Scientist: The target is a DUF2591 domain-containing protein from Gammaproteobacteria, possibly just one domain. The binder is a nanobody, numbered sequentially rather than by an antibody scheme.

Target: MAAYNLHIKRENEILDSEWLAICAQDKTLSVQHVAIAINPQTGEKIEISTPNSCVWTSPASCNKYYFSYFNGRITFGSDEIQVNKAKEIAKLLRAKVVGDEGEEY

Starting nanobody: DVQLVESGGGLVQPGGSLRLSCVASGFNVVVMNIGWVRQAPGKGLEWVSEIMKTAVKPYADSVKGRFAISRDNAKNTLYLQMNRLKPEDTAVYYCARGESYDPGMYYAGQGTQVTVSS

Folding the sequences together gives this model.
Amino acid sequence: MAAYNLHIKRENEILDSEWLAICAQDKTLSVQHVAIAINPQTGEKIEISTPNSCVWTSPASCNKYYFSYFNGRITFGSDEIQVNKAKEIAKLLRAKVVGDEGEEY
Amino acid sequence: DVQLVESGGGLVQPGGSLRLSCVASGFNVVVMNIGWVRQAPGKGLEWVSEIMKTAVKPYADSVKGRFAISRDNAKNTLYLQMNRLKPEDTAVYYCARGESYDPGMYYAGQGTQVTVSS
């Protein structure tokens, strides 16, 4: 299946302070203020400001999964492991996990 | 000040094509390293391609032969022609320009979403 966007969303916008509090209280989540890509030709780092990004490290696999906050919602990918974590976060925020067309997960 | 505005994203079927645009203001696209990075859903940031000051146009291995970067100096605009799109190309694409004063730092726009889905 192709990767696609999923969102943690509720009727009232999720405040960035609420999101950052979730990230601060959960040991498996880490706020990431910049995203980094490496130019493979030069080794030069390309840094983009992402003040509301949060990286989840799965305890079982140590794999990293990225959550992005934008416009009162949190956007992530369709990987089943990340979806399960997102549902946990959504309960804490009284929110739902939905796709781009509102389909609930 | 410096602004980069990406556009041209959308929903496309596998095998399709899109052309992304990045309109620059506050600097001339000819004199800087400038290029594209992308972030797939739930993944980290990936470097895609640049036009270097030396005019060399390197590409990530995952897009070589399918994507072509170019610029239009008269419009101060950078382009990314994306052909033979695959589901794994689904991402937000950002135009990024290097800092003249701080190596390793780039300005970027707010991004344009590309979704490749059947």

Where is the site?

Colleague: Mostly on strands, especially target V34 to S49, a stretch that includes the P40–T42 loop. Binder L45 and W47 cover its hydrophobic side chains, while binder E50 hydrogen-bonds to target N39. All structures and binding effects here are computed, with no experimental test.

Scientist: Each round starts from the baseline, the best design so far. Should E50T be considered a gain-of-binding swap?

Colleague: Yes, it gains predicted binding and becomes the baseline. Threonine gives up the hydrogen bond and only grazes target N39. Removing a negative charge near target E44 may outweigh that loss.

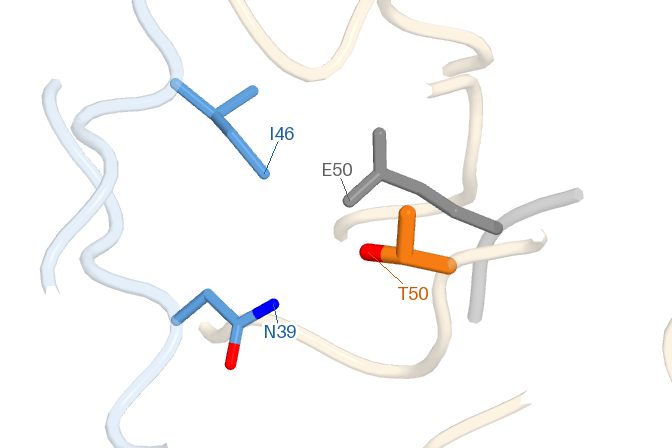
E50T near target N39 and I46, with the old side chain gray, the new one orange and target residues blue. The close-ups each come from a single predicted structure, whose polar contacts are dashed; the discussion ignores those that don't recur across predictions.

Scientist: Sort N33Y into one of three bins: stronger, weaker or no change.

Colleague: Much weaker, by prediction, so N33 stays. The asparagine hydrogen-bonds to target E44, whereas the variant has no reliable placement. A bulky ring may not fit this polar spot.

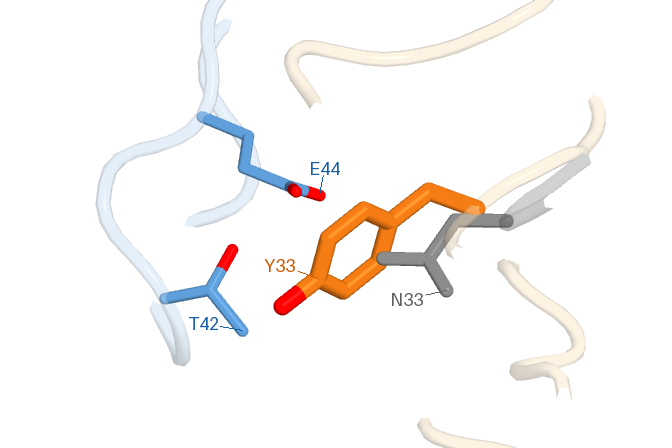
N33Y overlaid on the earlier pose, with target T42 and E44.

Scientist: True or false: G104L makes the nanobody a weaker binder.

Colleague: True, it is predicted to be far weaker and is dropped. This glycine in the binder's CDR3 loop skims target E47, and with leucine no dependable pose emerges. Perhaps the branched hydrophobic side chain crowds the target's strand.

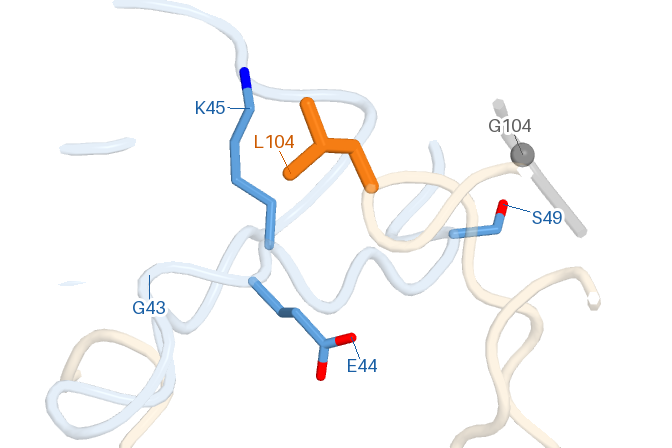
G104L overlaid on the earlier pose, with target G43, E44, K45 and S49.

Scientist: If we make G98Y+M105Y, do we lose affinity?

Colleague: Yes, predicted affinity falls sharply, so neither is kept. Binder G98 lightly meets target E44 and I46, while M105 has no consistent partner. The variant cannot be placed confidently. Crowding at 98 is plausible, but either tyrosine could be responsible.

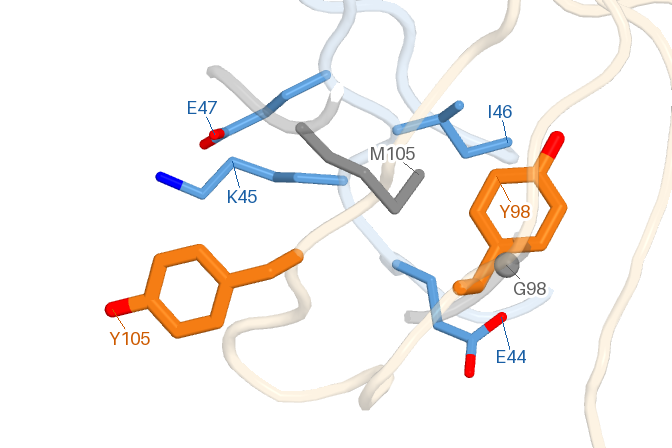
G98Y+M105Y overlaid on the earlier pose, with target E44 through E47.

Scientist: Before I put I34M on the order sheet, does it hurt binding?

Colleague: No, it's modelled as essentially neutral, and the baseline stands. Neither hydrophobic side chain makes lasting contact with the target.

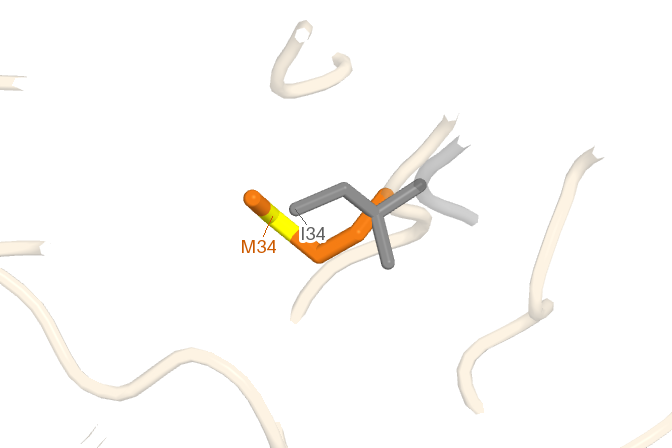
I34M, with no target residue close enough to draw.

Scientist: Does P58S count as a gain-of-binding variant?

Colleague: Yes, computed binding improves, and S58 joins T50 in the baseline. Proline rests against target Q41, while serine only brushes it, so contacts don't explain the gain. Releasing proline's backbone constraint might help.

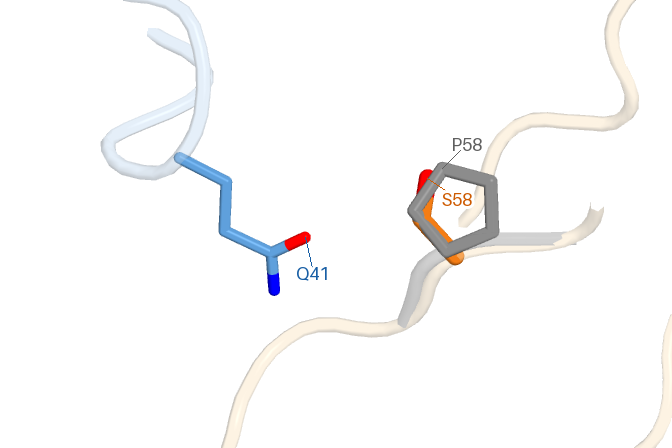
P58S beside target Q41, with the old binder overlaid on the new pose.

Scientist: Which bin for M105R: stronger, weaker or unchanged?

Colleague: About unchanged in the prediction, so M105 stays. Methionine's faint contact with target E47 disappears, and arginine forms no steady salt bridge despite its opposite charge.

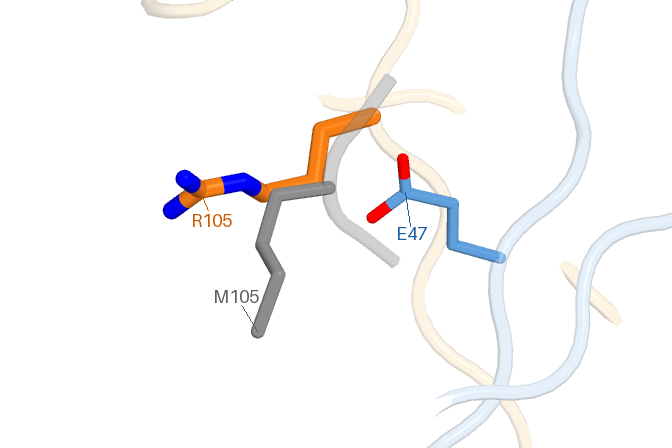
M105R with target E47.

Scientist: True or false: T50E+M105I weakens binding.

Colleague: True, modelled binding is much weaker, and the baseline holds. Binder E50 regains its hydrogen bond to target N39 but sits near the negative E44. Binder W47 trades target Q41 for I38, and isoleucine grazes target E47 just as methionine does. Given the first round, charge repulsion is the likelier cause.

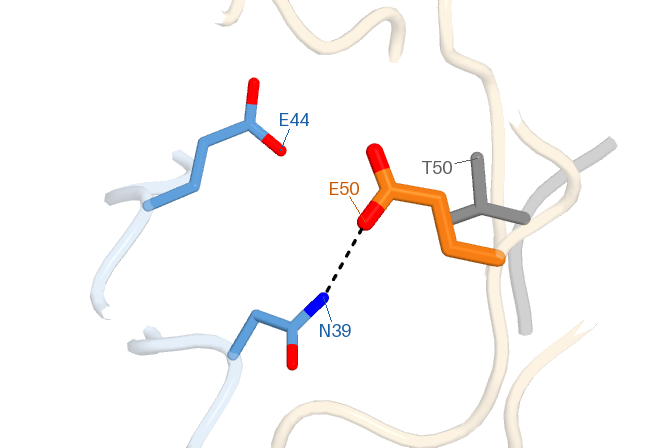
T50E with target N39 and E44.

Scientist: If we make V30S+M105I, does affinity drop?

Colleague: No, expected affinity is about the same, and neither is adopted. Binder position 30 has no steady contact either way, and 105 loses only its light touch on target E47. Isoleucine seems tolerated, which points further toward T50E in the previous round.

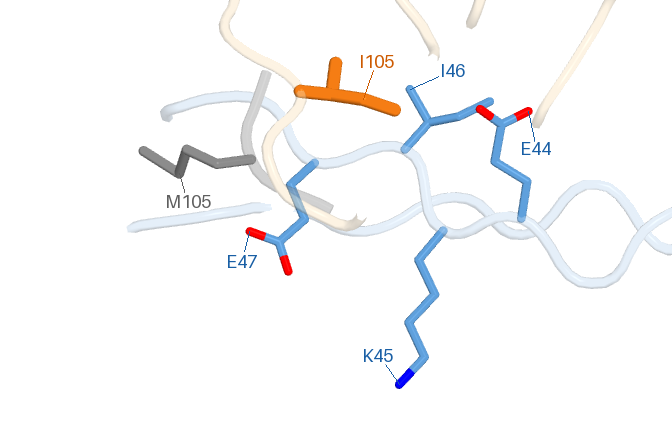
M105I with target E44 through E47.

Scientist: Before I order S58Y+Y101R, does it hurt binding?

Colleague: Yes, predicted binding suffers badly, so the pair is discarded. In the baseline, S58 just reaches target Q41 and Y101 has no stable target contact. The variant lacks a trustworthy pose, and this round cannot separate the swaps.

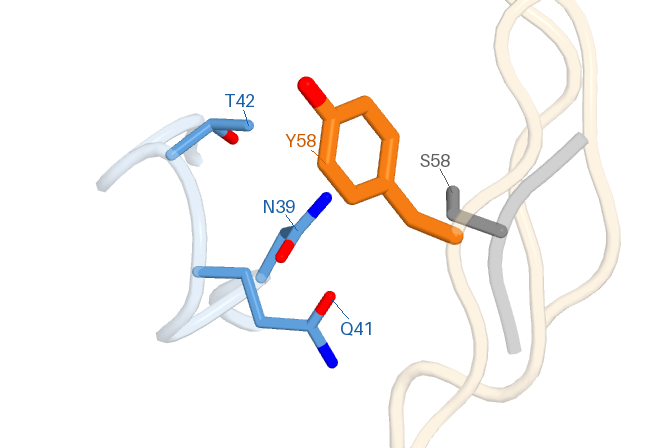
S58Y with target N39, Q41 and T42.

Scientist: Should G104N+Y106H be considered a gain?

Colleague: No, computed binding is neutral, and the baseline stays. Binder Y106 hydrogen-bonds to target E44, leans on I46 and pairs backbones with E47, whereas histidine merely skims target S49. Asparagine loses glycine's slight contacts with target K45 and E47. The contacts don't explain why these losses cost so little.

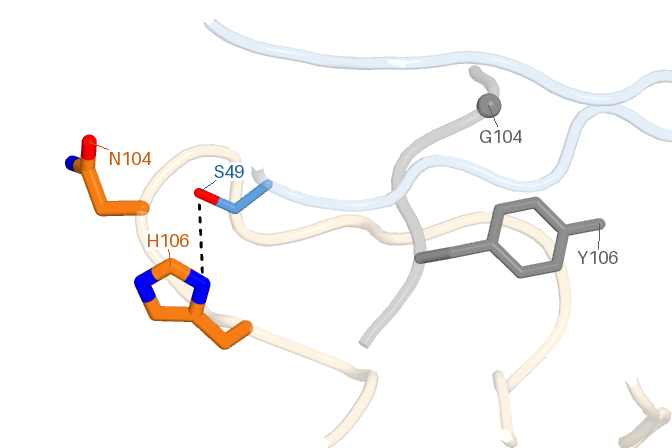
G104N+Y106H near target S49, with the old binder overlaid on the new pose.

Scientist: Sort S58Y+M105K: stronger, weaker or no change.

Colleague: Stronger, by prediction, and both enter the baseline. Where serine hardly reaches target Q41, tyrosine's broad ring lies against Q41 and T42. Lysine loses methionine's marginal contact with target E47. Elsewhere, binder N33 gains a hydrogen bond to target E44, and binder W47 exchanges target I46 for I38. Tyrosine plausibly contributes, though the gain belongs to the pair. Its success here also casts suspicion on Y101R in the earlier pairing.

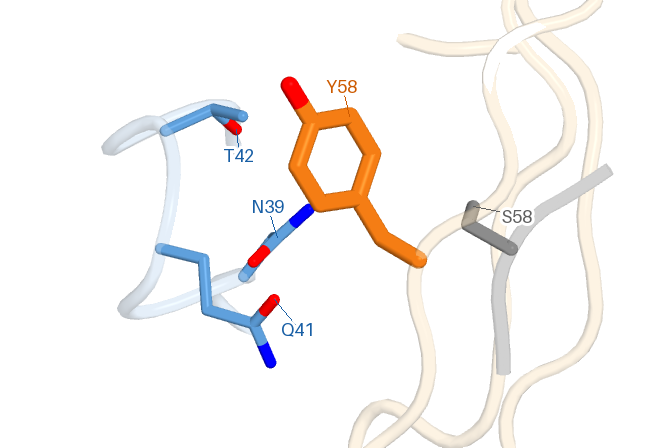
S58Y with target N39, Q41 and T42.

Scientist: True or false: Y58A makes a weaker binder.

Colleague: True, it is modelled as weaker, so Y58 stays. Alanine loses target T42 and scarcely meets Q41. With binder K105 unchanged, this supports a role for the ring in covering that loop.

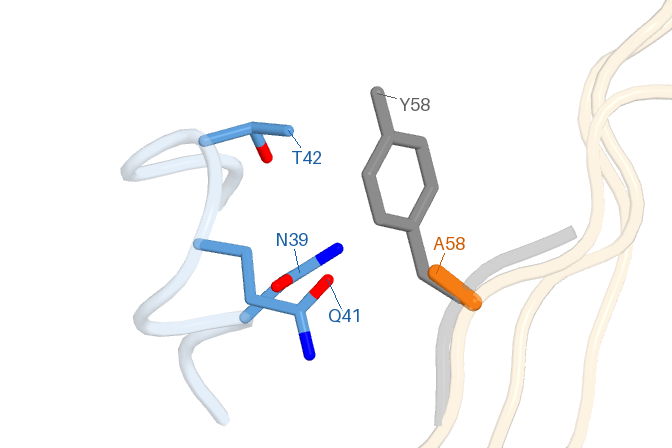
Y58A with target N39, Q41 and T42.

Scientist: Do we lose affinity with S100P+Y106W?

Colleague: No, predicted affinity holds about level, and the baseline is unchanged. Neither residue at binder position 100 engages the target steadily. Y106 now lies against target V34, E47 and S49, while tryptophan covers E44 and I46 and pairs backbones with E47. Binder W47 regains target I46 and binder G104 adds a backbone hydrogen bond to target E47, but binder N33 loses its bond to target E44. These changes may cancel.

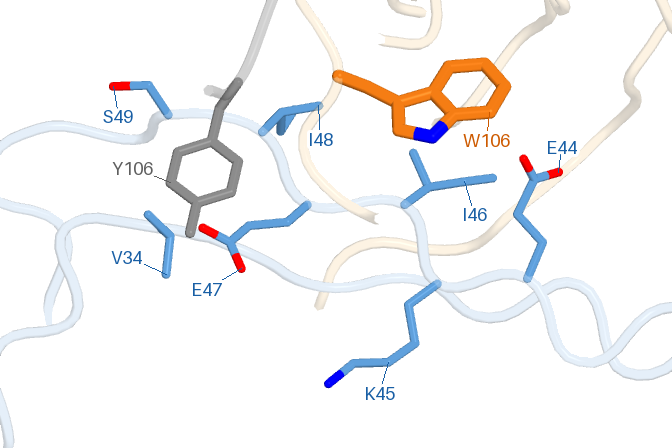
Y106W with target V34 and E44 through S49.

Scientist: Before Y58H+Y107A goes on the order sheet, does it hurt?

Colleague: Yes, expected binding suffers greatly, and both are dropped. The pose shifts, with histidine against target P51 instead of Q41 and T42. Binder position 107 has no steady target contact before or after, though its tyrosine might support the CDR3 loop. Either swap could be responsible.

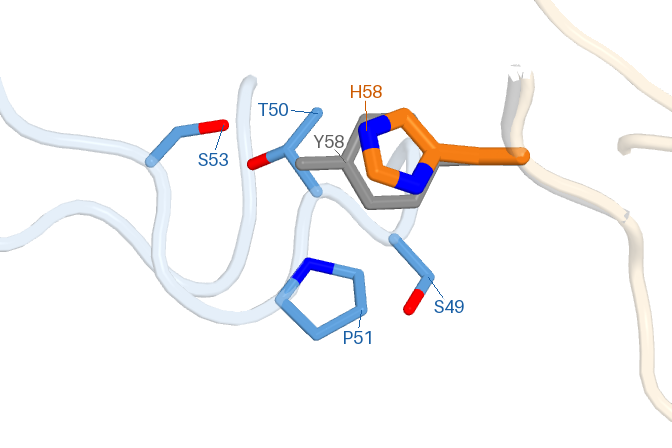
Y58H near target S49, T50, P51 and S53, with the old binder overlaid on the new pose.

Scientist: Is G98E a gain-of-binding swap?

Colleague: No, it loses predicted binding, so G98 stays. Glycine lightly touches target E44, K45 and I46. Glutamate hydrogen-bonds to target N39 and presses against E44 and I46, but brings two negative charges together. As at binder position 50, repulsion seems to outweigh the hydrogen bond.

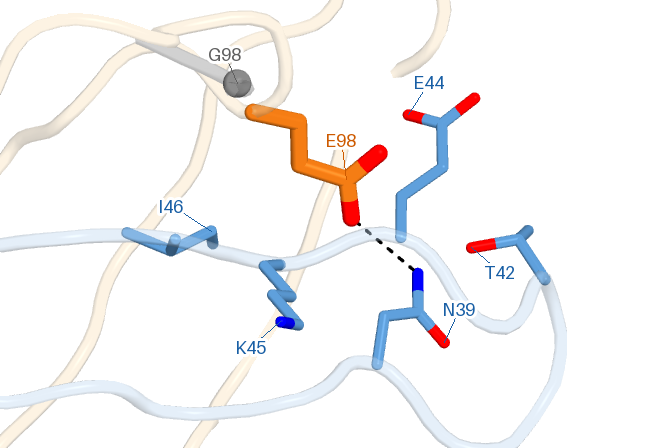
G98E with target N39, T42, E44, K45 and I46.

Scientist: Which design is best overall?

Colleague: The one carrying E50T+P58Y+M105K relative to the start. It is predicted to bind far better, with a confidently modelled interface.

Final nanobody: DVQLVESGGGLVQPGGSLRLSCVASGFNVVVMNIGWVRQAPGKGLEWVSTIMKTAVKYYADSVKGRFAISRDNAKNTLYLQMNRLKPEDTAVYYCARGESYDPGKYYAGQGTQVTVSS

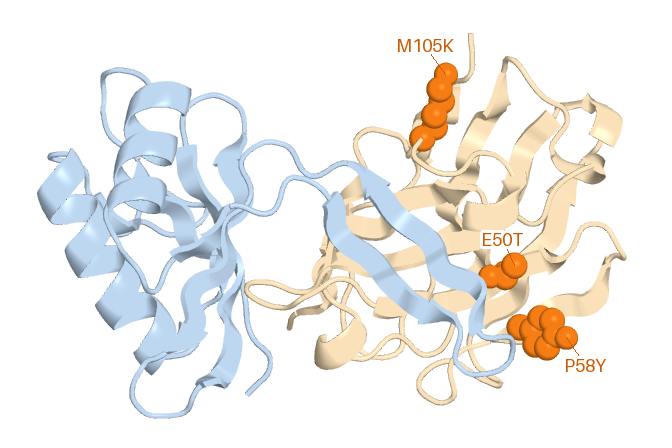
The final complex, with the target pale blue, the binder pale orange and side chains that differ from the start as orange spheres.

Scientist: So what does this target want from a binder?

Colleague: The predictions favor hydrophobic cover for its strands: binder V37 on target I46 and I48, L45 on A35 through A37 and I48, and W47 on I38 through P40. Binder P41 rests on target A3 through N5, and hydrogen bonds link binder G42, Y59, E99 and Q113 to target Y66, Q41, K45 and N5, respectively. No swap probes those positions.

Among the binder positions varied, they favor uncharged threonine at 50, tyrosine at 58 against target Q41 and T42, asparagine at 33 for target E44, and glycine at 98. Binder position 105 accepts several side chains, and 106 seems to tolerate other rings.

They disfavor tyrosine at binder 33, leucine at 104 and, less certainly, G98Y, Y101R and Y107A, which appear only in pairs. Above all, they favor keeping acidic side chains away from target E44, even at the cost of a hydrogen bond to target N39.